# Nanobody substitutions against a cyanobacterial tetratricopeptide repeat protein

The target is a tetratricopeptide repeat protein from Cyanophyceae, possibly one domain of a longer chain. The site is mostly helical, with aromatic and aliphatic side chains among polar and charged ones.

Target sequence: MKGKVLTGLGELSQLQNDYETAFSYHTQAIAILEKLGAKCDLAEAYYQLGLTYQETGELAQSQDDFNRAIKLWEQINAPKQMARVRESIKK

Starting nanobody (114 residues, numbered sequentially): DVQLQESGGGLVQAGGSLRLSCAASGSIDDFLLLGWWRQAPGKEREFVARIIRGHGSKLADSVKGRFTISIDSAENTLALQMNRLKPEDTAVYYCFAIGEDEYWGQGTQVTVSS

Here is the predicted structure of the unmutated complex.
């Protein structure tokens, strides 16, 4: 619950161009979700972190986080979410 | 509960250097994001620098090339090396750390005289 809310706040901060606040929310979400073992929500948090890095032009870090999201969603057989990540990589 | 304590602030002439340190009561290796924000009188708190574990560091454009952020795991500290200081760098500098919660230090004053 708390991890998903933090991911949502990070997305909102990113839409407001408040990227450093978005980084804080996404990293906090990841810390919580990793301990919980919530693979689907953790993958979303990594994906959103990757989008934040993409917006700031930090492309190597973006790719690392997109790959982490893909691996997690692969582990739970989520091909639609993996496709969503691959679409973001092309942009 | 984690406590962060900054040190190394003070008064310095323009062009000078200071090194800020942030000591954590728990293991600094437990945090995914560590960084520094600052607040000048009458202004909102602004981003200075951060490290995200596994992803490296980022500095605000206003300090890029002059400041360096680093982690010393052996000393369990986060550091900010500030070179070529300018009067506009005058502020209270806050250490922050992100794990399952967000933690802030109490701040250390940096004053740069012209």

All structures and changes in binding here come from prediction, with nothing measured. Each candidate is built on the best design so far, called the reference, and compared with it.

## Ile98Thr

With Ile98Thr in CDR3, the nanobody is predicted to bind more tightly. Isoleucine lies against the target's Ser24, Thr27 and Gln28. Threonine stays against Ser24 and Gln28 and hydrogen-bonds to Thr27, so its hydroxyl probably suits this polar patch. Other contacts shift too: binder Trp37 reaches target Glu20, and binder Phe96 reaches Ser24. This candidate becomes the reference.

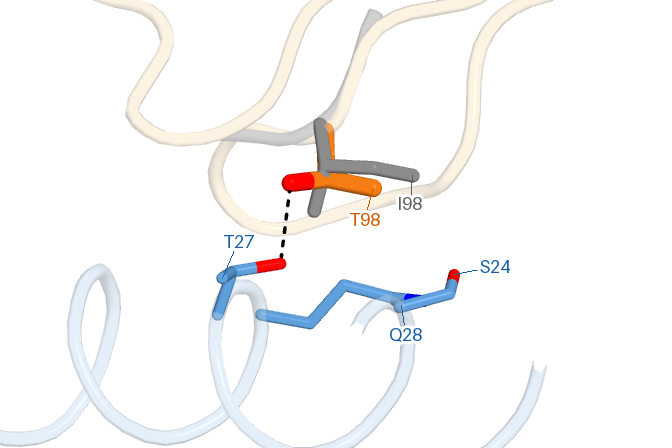
Ile98Thr beside target Ser24, Thr27 and Gln28, with the old side chain gray, the new one orange and target residues blue. These views use one predicted model apiece and draw its polar contacts as dashes; a bond that most other predictions lack is treated as absent in the text.

## Lys58His

Lys58His in CDR2 is predicted to tighten binding. Lysine only grazes the target's Glu58, whereas histidine rests against it. The compact ring may settle there more readily than a flexible chain. His58 is carried forward.

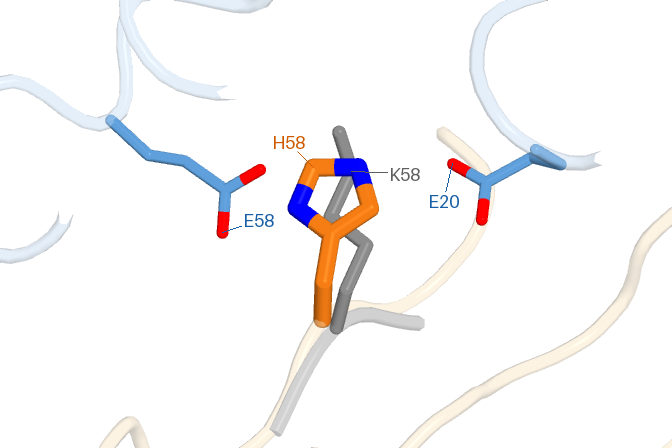
Lys58His with target Glu20 and Glu58.

## Leu33Met

Leu33Met in CDR1 leaves predicted binding about the same. Methionine keeps leucine's contacts with target Phe23 and Thr27 and adds Ser24. Either sizeable nonpolar side chain seems to serve, and Leu33 stays.

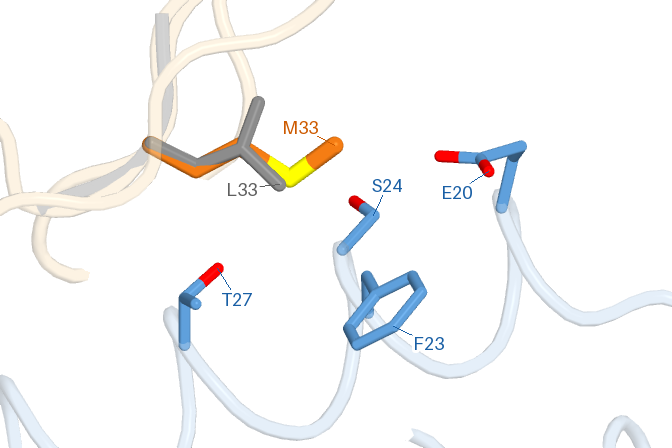
Leu33Met with target Glu20, Phe23, Ser24 and Thr27.

## Arg50Asp/His55Asn

The CDR2 pair Arg50Asp/His55Asn is predicted to bind far more weakly. In the reference, Arg50 lies against target Phe23 and forms salt bridges with Glu20 and Glu58, while His55 meets Tyr53 and hydrogen-bonds with Gln61 and Asp65. The candidate cannot be placed reliably. An aspartate between two glutamates would plausibly be repelled, but neither substitution is isolated. Both are dropped.

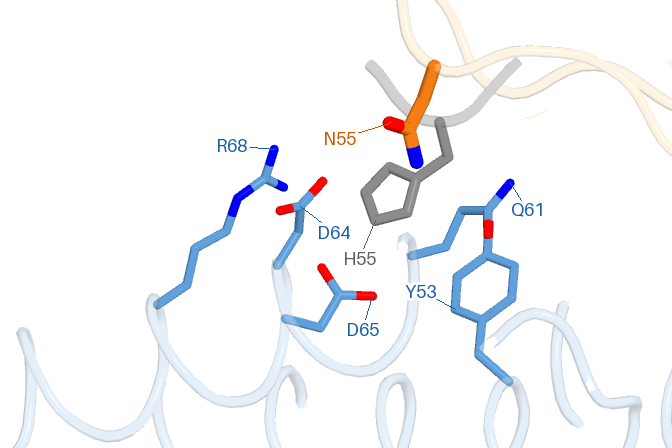
His55Asn superimposed on the reference, with target Tyr53, Gln61, Asp64, Asp65 and Arg68.

## Asp101His

Predicted binding is essentially unchanged by Asp101His in CDR3. Asp101 forms a salt bridge with target Lys2 in the starting model, but in the current reference it only skims Gln28. Histidine is similarly peripheral, brushing both. The reference stands.

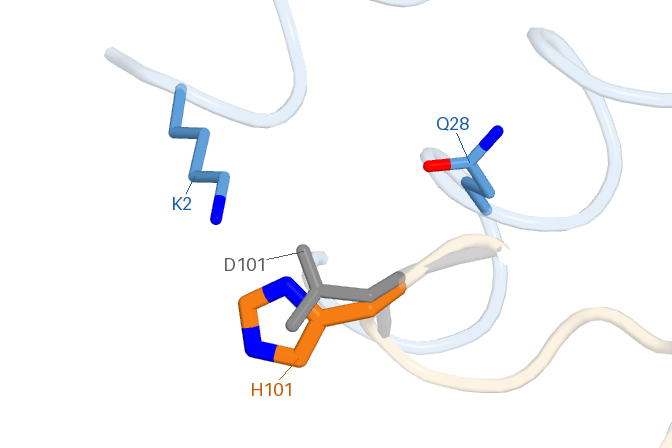
Asp101His with target Lys2 and Gln28.

## Glu102Gly

Glu102Gly in CDR3 is predicted to weaken binding. The glutamate's hydrogen bond to target Ser24 gives way to a backbone hydrogen bond to Gln28. That exchange apparently falls short, and glycine may also loosen the loop. Glu102 is retained.

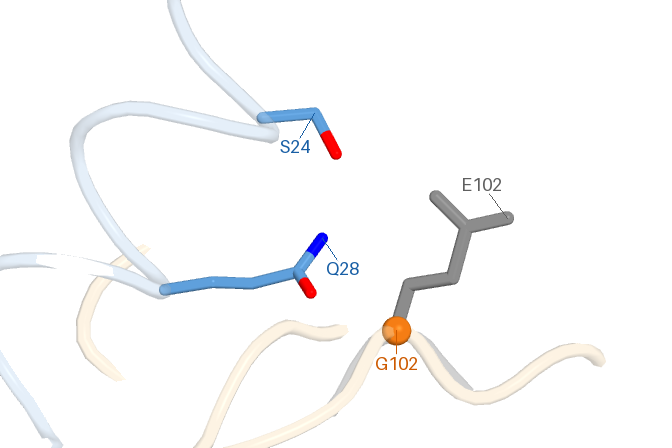
Glu102Gly with target Ser24 and Gln28.

## Ile52Gly/Asp101Gln

Ile52Gly/Asp101Gln, spanning CDR2 and CDR3, is predicted to bind more tightly. The contacts do not explain why. Isoleucine's packing against target Phe23 and Thr27 disappears, glycine scarcely reaches Tyr53, and Gln101 remains at the fringe of Gln28. Binder His55 also loses its hold on Tyr53 and Gln61, and binder Arg53 approaches the like-charged target Arg68. Neither substitution can be credited alone, and both enter the reference.

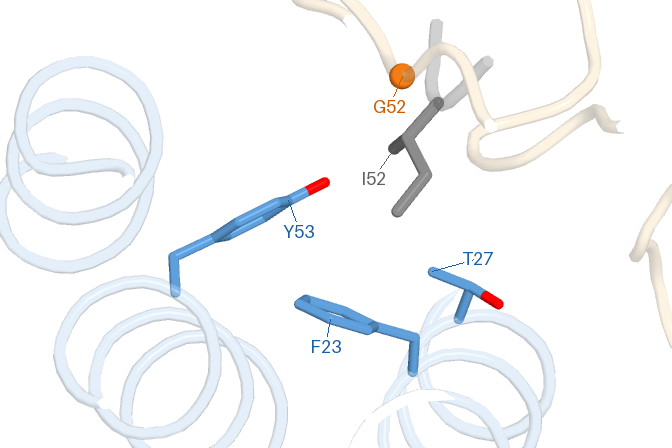
Ile52Gly with target Phe23, Thr27 and Tyr53.

## Arg50Lys

Arg50Lys in CDR2 is predicted to bind much more weakly. Yet lysine keeps the contact with target Phe23 and the salt bridges to Glu20 and Glu58. Elsewhere, binder His55 regains contacts and binder Glu100 leaves target Ala31, which hardly accounts for so large a loss. Arginine's broad, flat guanidinium group may span the acids better than a single amine. Arg50 stays.

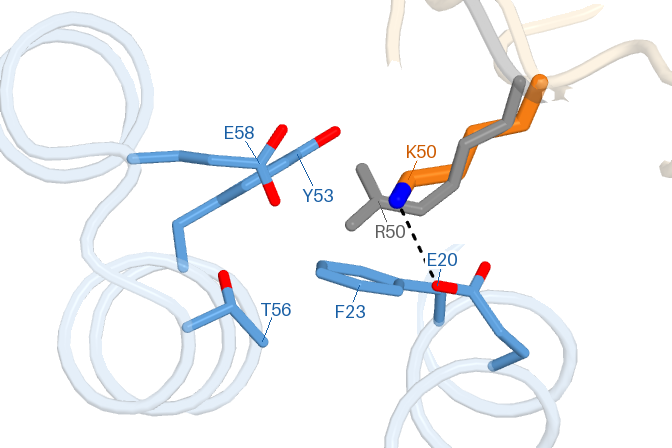
Arg50Lys with target Glu20, Phe23, Tyr53, Thr56 and Glu58.

## Gly52Asp

Much weaker binding is predicted for Gly52Asp in CDR2. Aspartate hydrogen-bonds to target Tyr53, which glycine only skims, but brings negative charge close to target Glu58. Binder Thr98 also loses its hydrogen bond to Thr27. Repulsion probably outweighs the new bond, and the candidate is set aside.

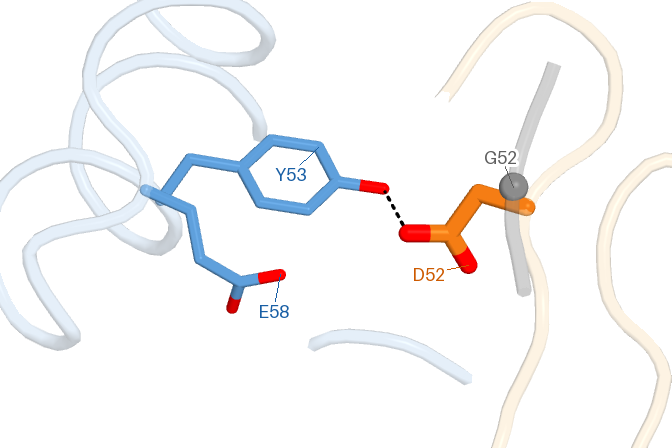
Gly52Asp with target Tyr53 and Glu58.

## Leu33Gln/Ser57Gly

Leu33Gln/Ser57Gly, in CDR1 and CDR2, is predicted to bind more weakly. Glutamine makes only glancing contact where leucine sits against target Phe23 and Thr27. Glycine gives up serine's faint contacts with Glu58 and Gln61. The lost nonpolar packing is the likelier cause, though the pair cannot prove it. Neither is kept.

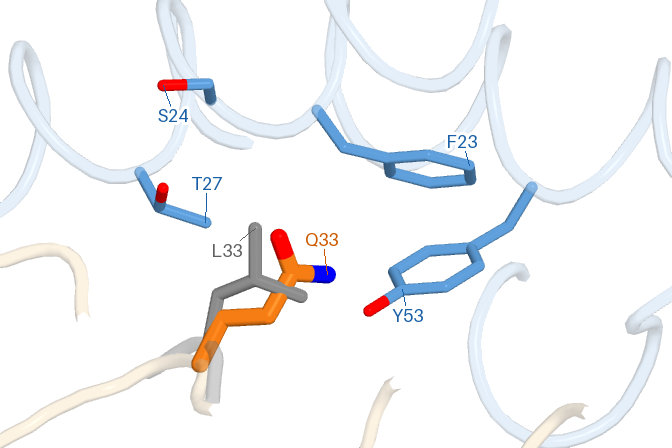
Leu33Gln with target Phe23, Ser24, Thr27 and Tyr53.

## Leu33Gly/Gln101Met

For Leu33Gly/Gln101Met, in CDR1 and CDR3, predicted binding is far weaker. No dependable bound structure emerges. Glycine removes the side chain covering target Phe23 and Thr27, which probably matters more than replacing a glutamine at the edge of Gln28. The reference is unchanged.

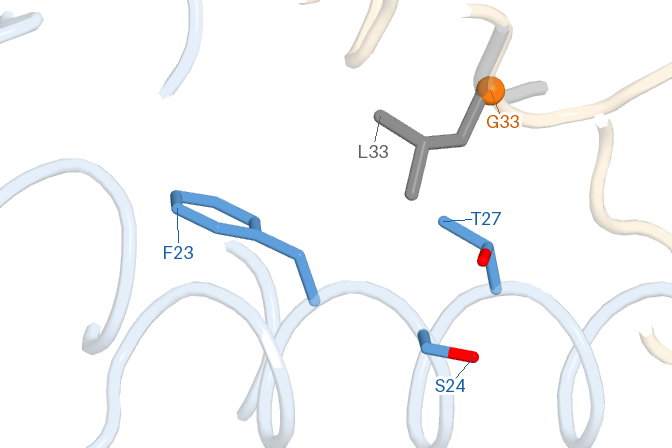
Leu33Gly superimposed on the reference, with target Phe23, Ser24 and Thr27.

## Gly52Ile/His55Arg

The CDR2 pair Gly52Ile/His55Arg is predicted to bind more tightly. The restored isoleucine again lies against target Phe23 and Thr27. His55 has no persistent contact in the reference, whereas arginine extends along Leu49 and Tyr53, forms a backbone hydrogen bond with Gln61 and makes a salt bridge with Asp65. Its length and charge seem to suit this mixed surface despite the nearby target Arg68. The gain belongs to the pair, and both are carried forward.

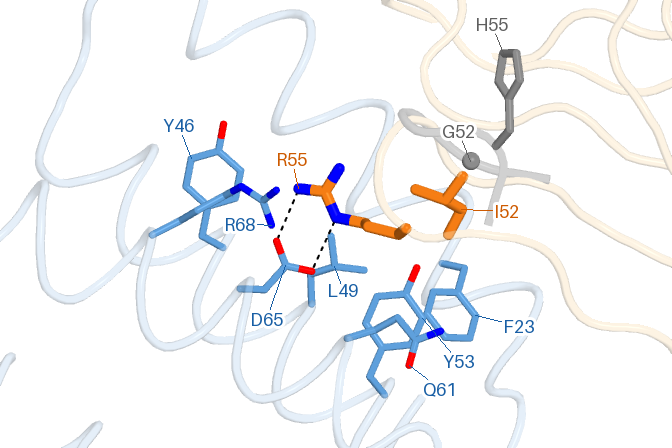
His55Arg and Gly52Ile in superimposed binders, with target Phe23, Tyr46, Leu49, Tyr53, Gln61, Asp65 and Arg68.

## Leu33Thr/Glu100Arg

Leu33Thr/Glu100Arg, in CDR1 and CDR3, is predicted to weaken binding sharply. The model finds no trustworthy placement. Threonine offers less nonpolar surface to target Phe23. Glu100 lies against target Ala31 and Ile32 and forms a salt bridge with Lys35, which arginine would be expected to repel. Either change could be responsible, and both are discarded.

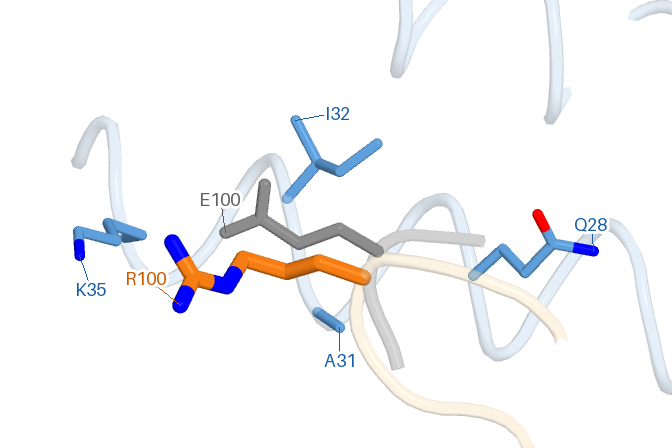
Glu100Arg with target Gln28, Ala31, Ile32 and Lys35.

## Leu33Asn

On its own, Leu33Asn in CDR1 is predicted to bind more weakly. Asparagine keeps contact with target Thr27 but loses Phe23. Given that methionine is tolerated, this suggests the position needs a nonpolar side chain long enough to meet the aromatic ring. Leu33 remains.

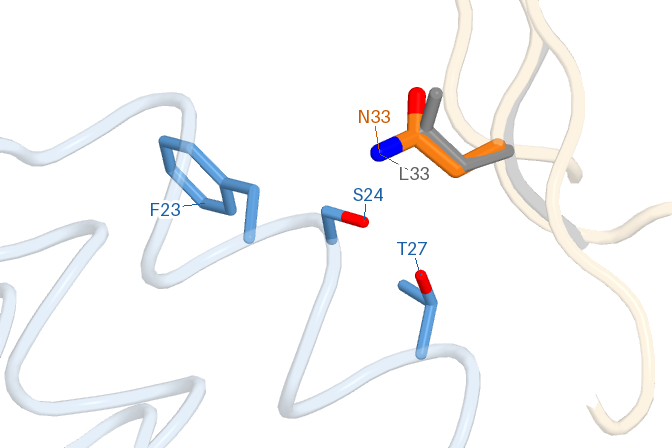
Leu33Asn with target Phe23, Ser24 and Thr27.

## Arg55Glu

Arg55Glu in CDR2 is predicted to bind far more weakly, and its position on the target is uncertain. The substitution removes arginine's salt bridge with target Asp65 and its reach along Leu49 and Tyr53. Any attraction to target Arg68 apparently fails to compensate. Arg55 is kept.

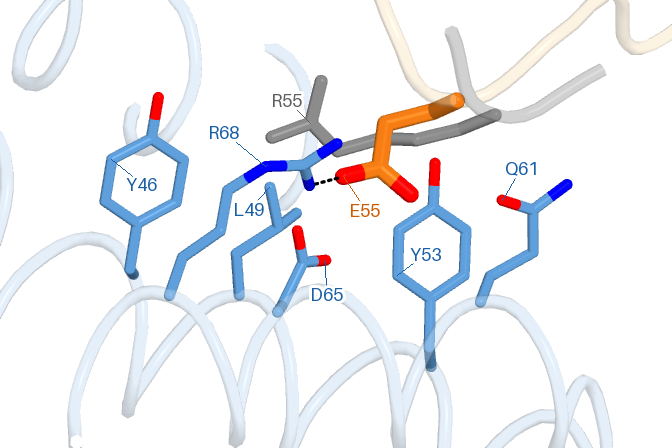
Arg55Glu with target Tyr46, Leu49, Tyr53, Gln61, Asp65 and Arg68.

## Leu32Asn/Gly99Tyr

Weaker binding is predicted for Leu32Asn/Gly99Tyr, in CDR1 and CDR3. Leucine rests on target Thr27 and Ile30, while asparagine only brushes Thr27 and Ala31. Tyrosine firms up glycine's faint contact with Ala31, but binder Glu100 loses its own contact there. Lost nonpolar packing or crowding could explain the result. Neither substitution is adopted.

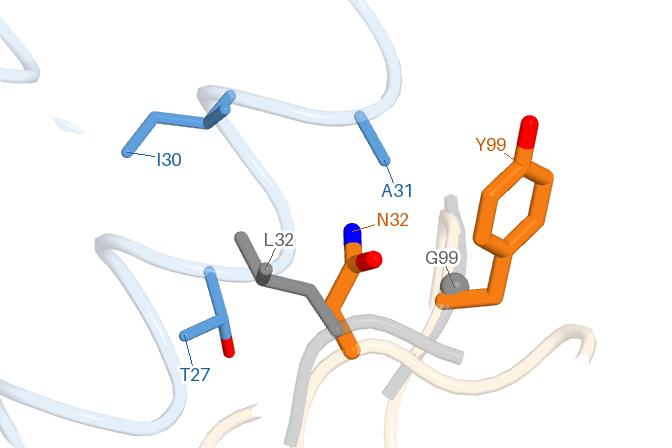
Gly99Tyr and Leu32Asn with target Thr27, Ile30 and Ala31.

## Glu100Val/Glu102Leu

The CDR3 pair Glu100Val/Glu102Leu is predicted to bind much more weakly. Valine touches target Ile32 and Lys35 but cannot form the salt bridge. Leucine loses the hydrogen bond to Ser24 and only skims Gln28. Nonpolar side chains seem poor replacements for these polar interactions, though their separate costs are unknown. The reference holds.

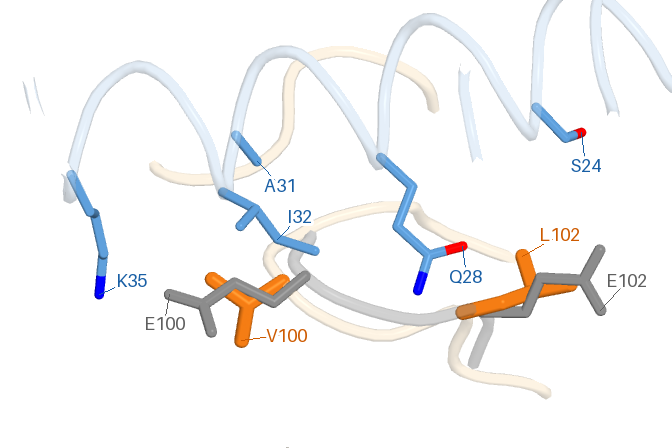
Glu100Val and Glu102Leu with target Ser24, Gln28, Ala31, Ile32 and Lys35.

## The resulting design

The best design is the Gly52Ile/His55Arg candidate, which differs from the start by His55Arg/Lys58His/Ile98Thr/Asp101Gln. It is predicted to bind far more tightly than the starting nanobody, with a confidently modelled interface.

Final sequence: DVQLQESGGGLVQAGGSLRLSCAASGSIDDFLLLGWWRQAPGKEREFVARIIRGRGSHLADSVKGRFTISIDSAENTLALQMNRLKPEDTAVYYCFATGEQEYWGQGTQVTVSS

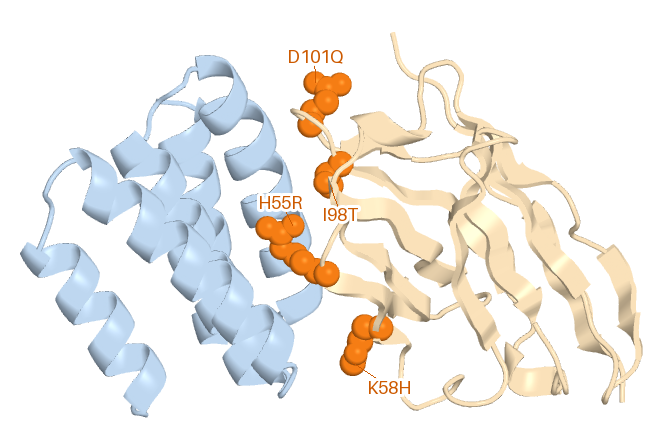
The final complex, with the target pale blue, the binder pale orange and side chains that differ from the start as orange spheres.

## What this target wants from a binder

In CDR2, the predictions favor arginine at binder position 50, bridging target Glu20 and Glu58, and at 55, reaching past Leu49 and Tyr53 to Asp65. Histidine is preferred to lysine at 58. Framework Trp37 and Phe47 add contact with target Glu20.

Around target Phe23, Thr27 and Ile30, the predictions favor nonpolar cover: leucine or methionine at binder position 33, and probably leucine at 32. Ile52 joins this patch, although glycine there also appears in an improved candidate.

In CDR3, they favor threonine at 98 for its hydrogen bond to target Thr27, glutamate at 102 for Ser24, and probably glutamate at 100 for Lys35. Position 101 appears tolerant.

The predictions argue against acids at binder positions 52 and 55, and probably 50, as well as lysine at 50, small or polar residues at 33, and loss of the glutamates at 100 and 102.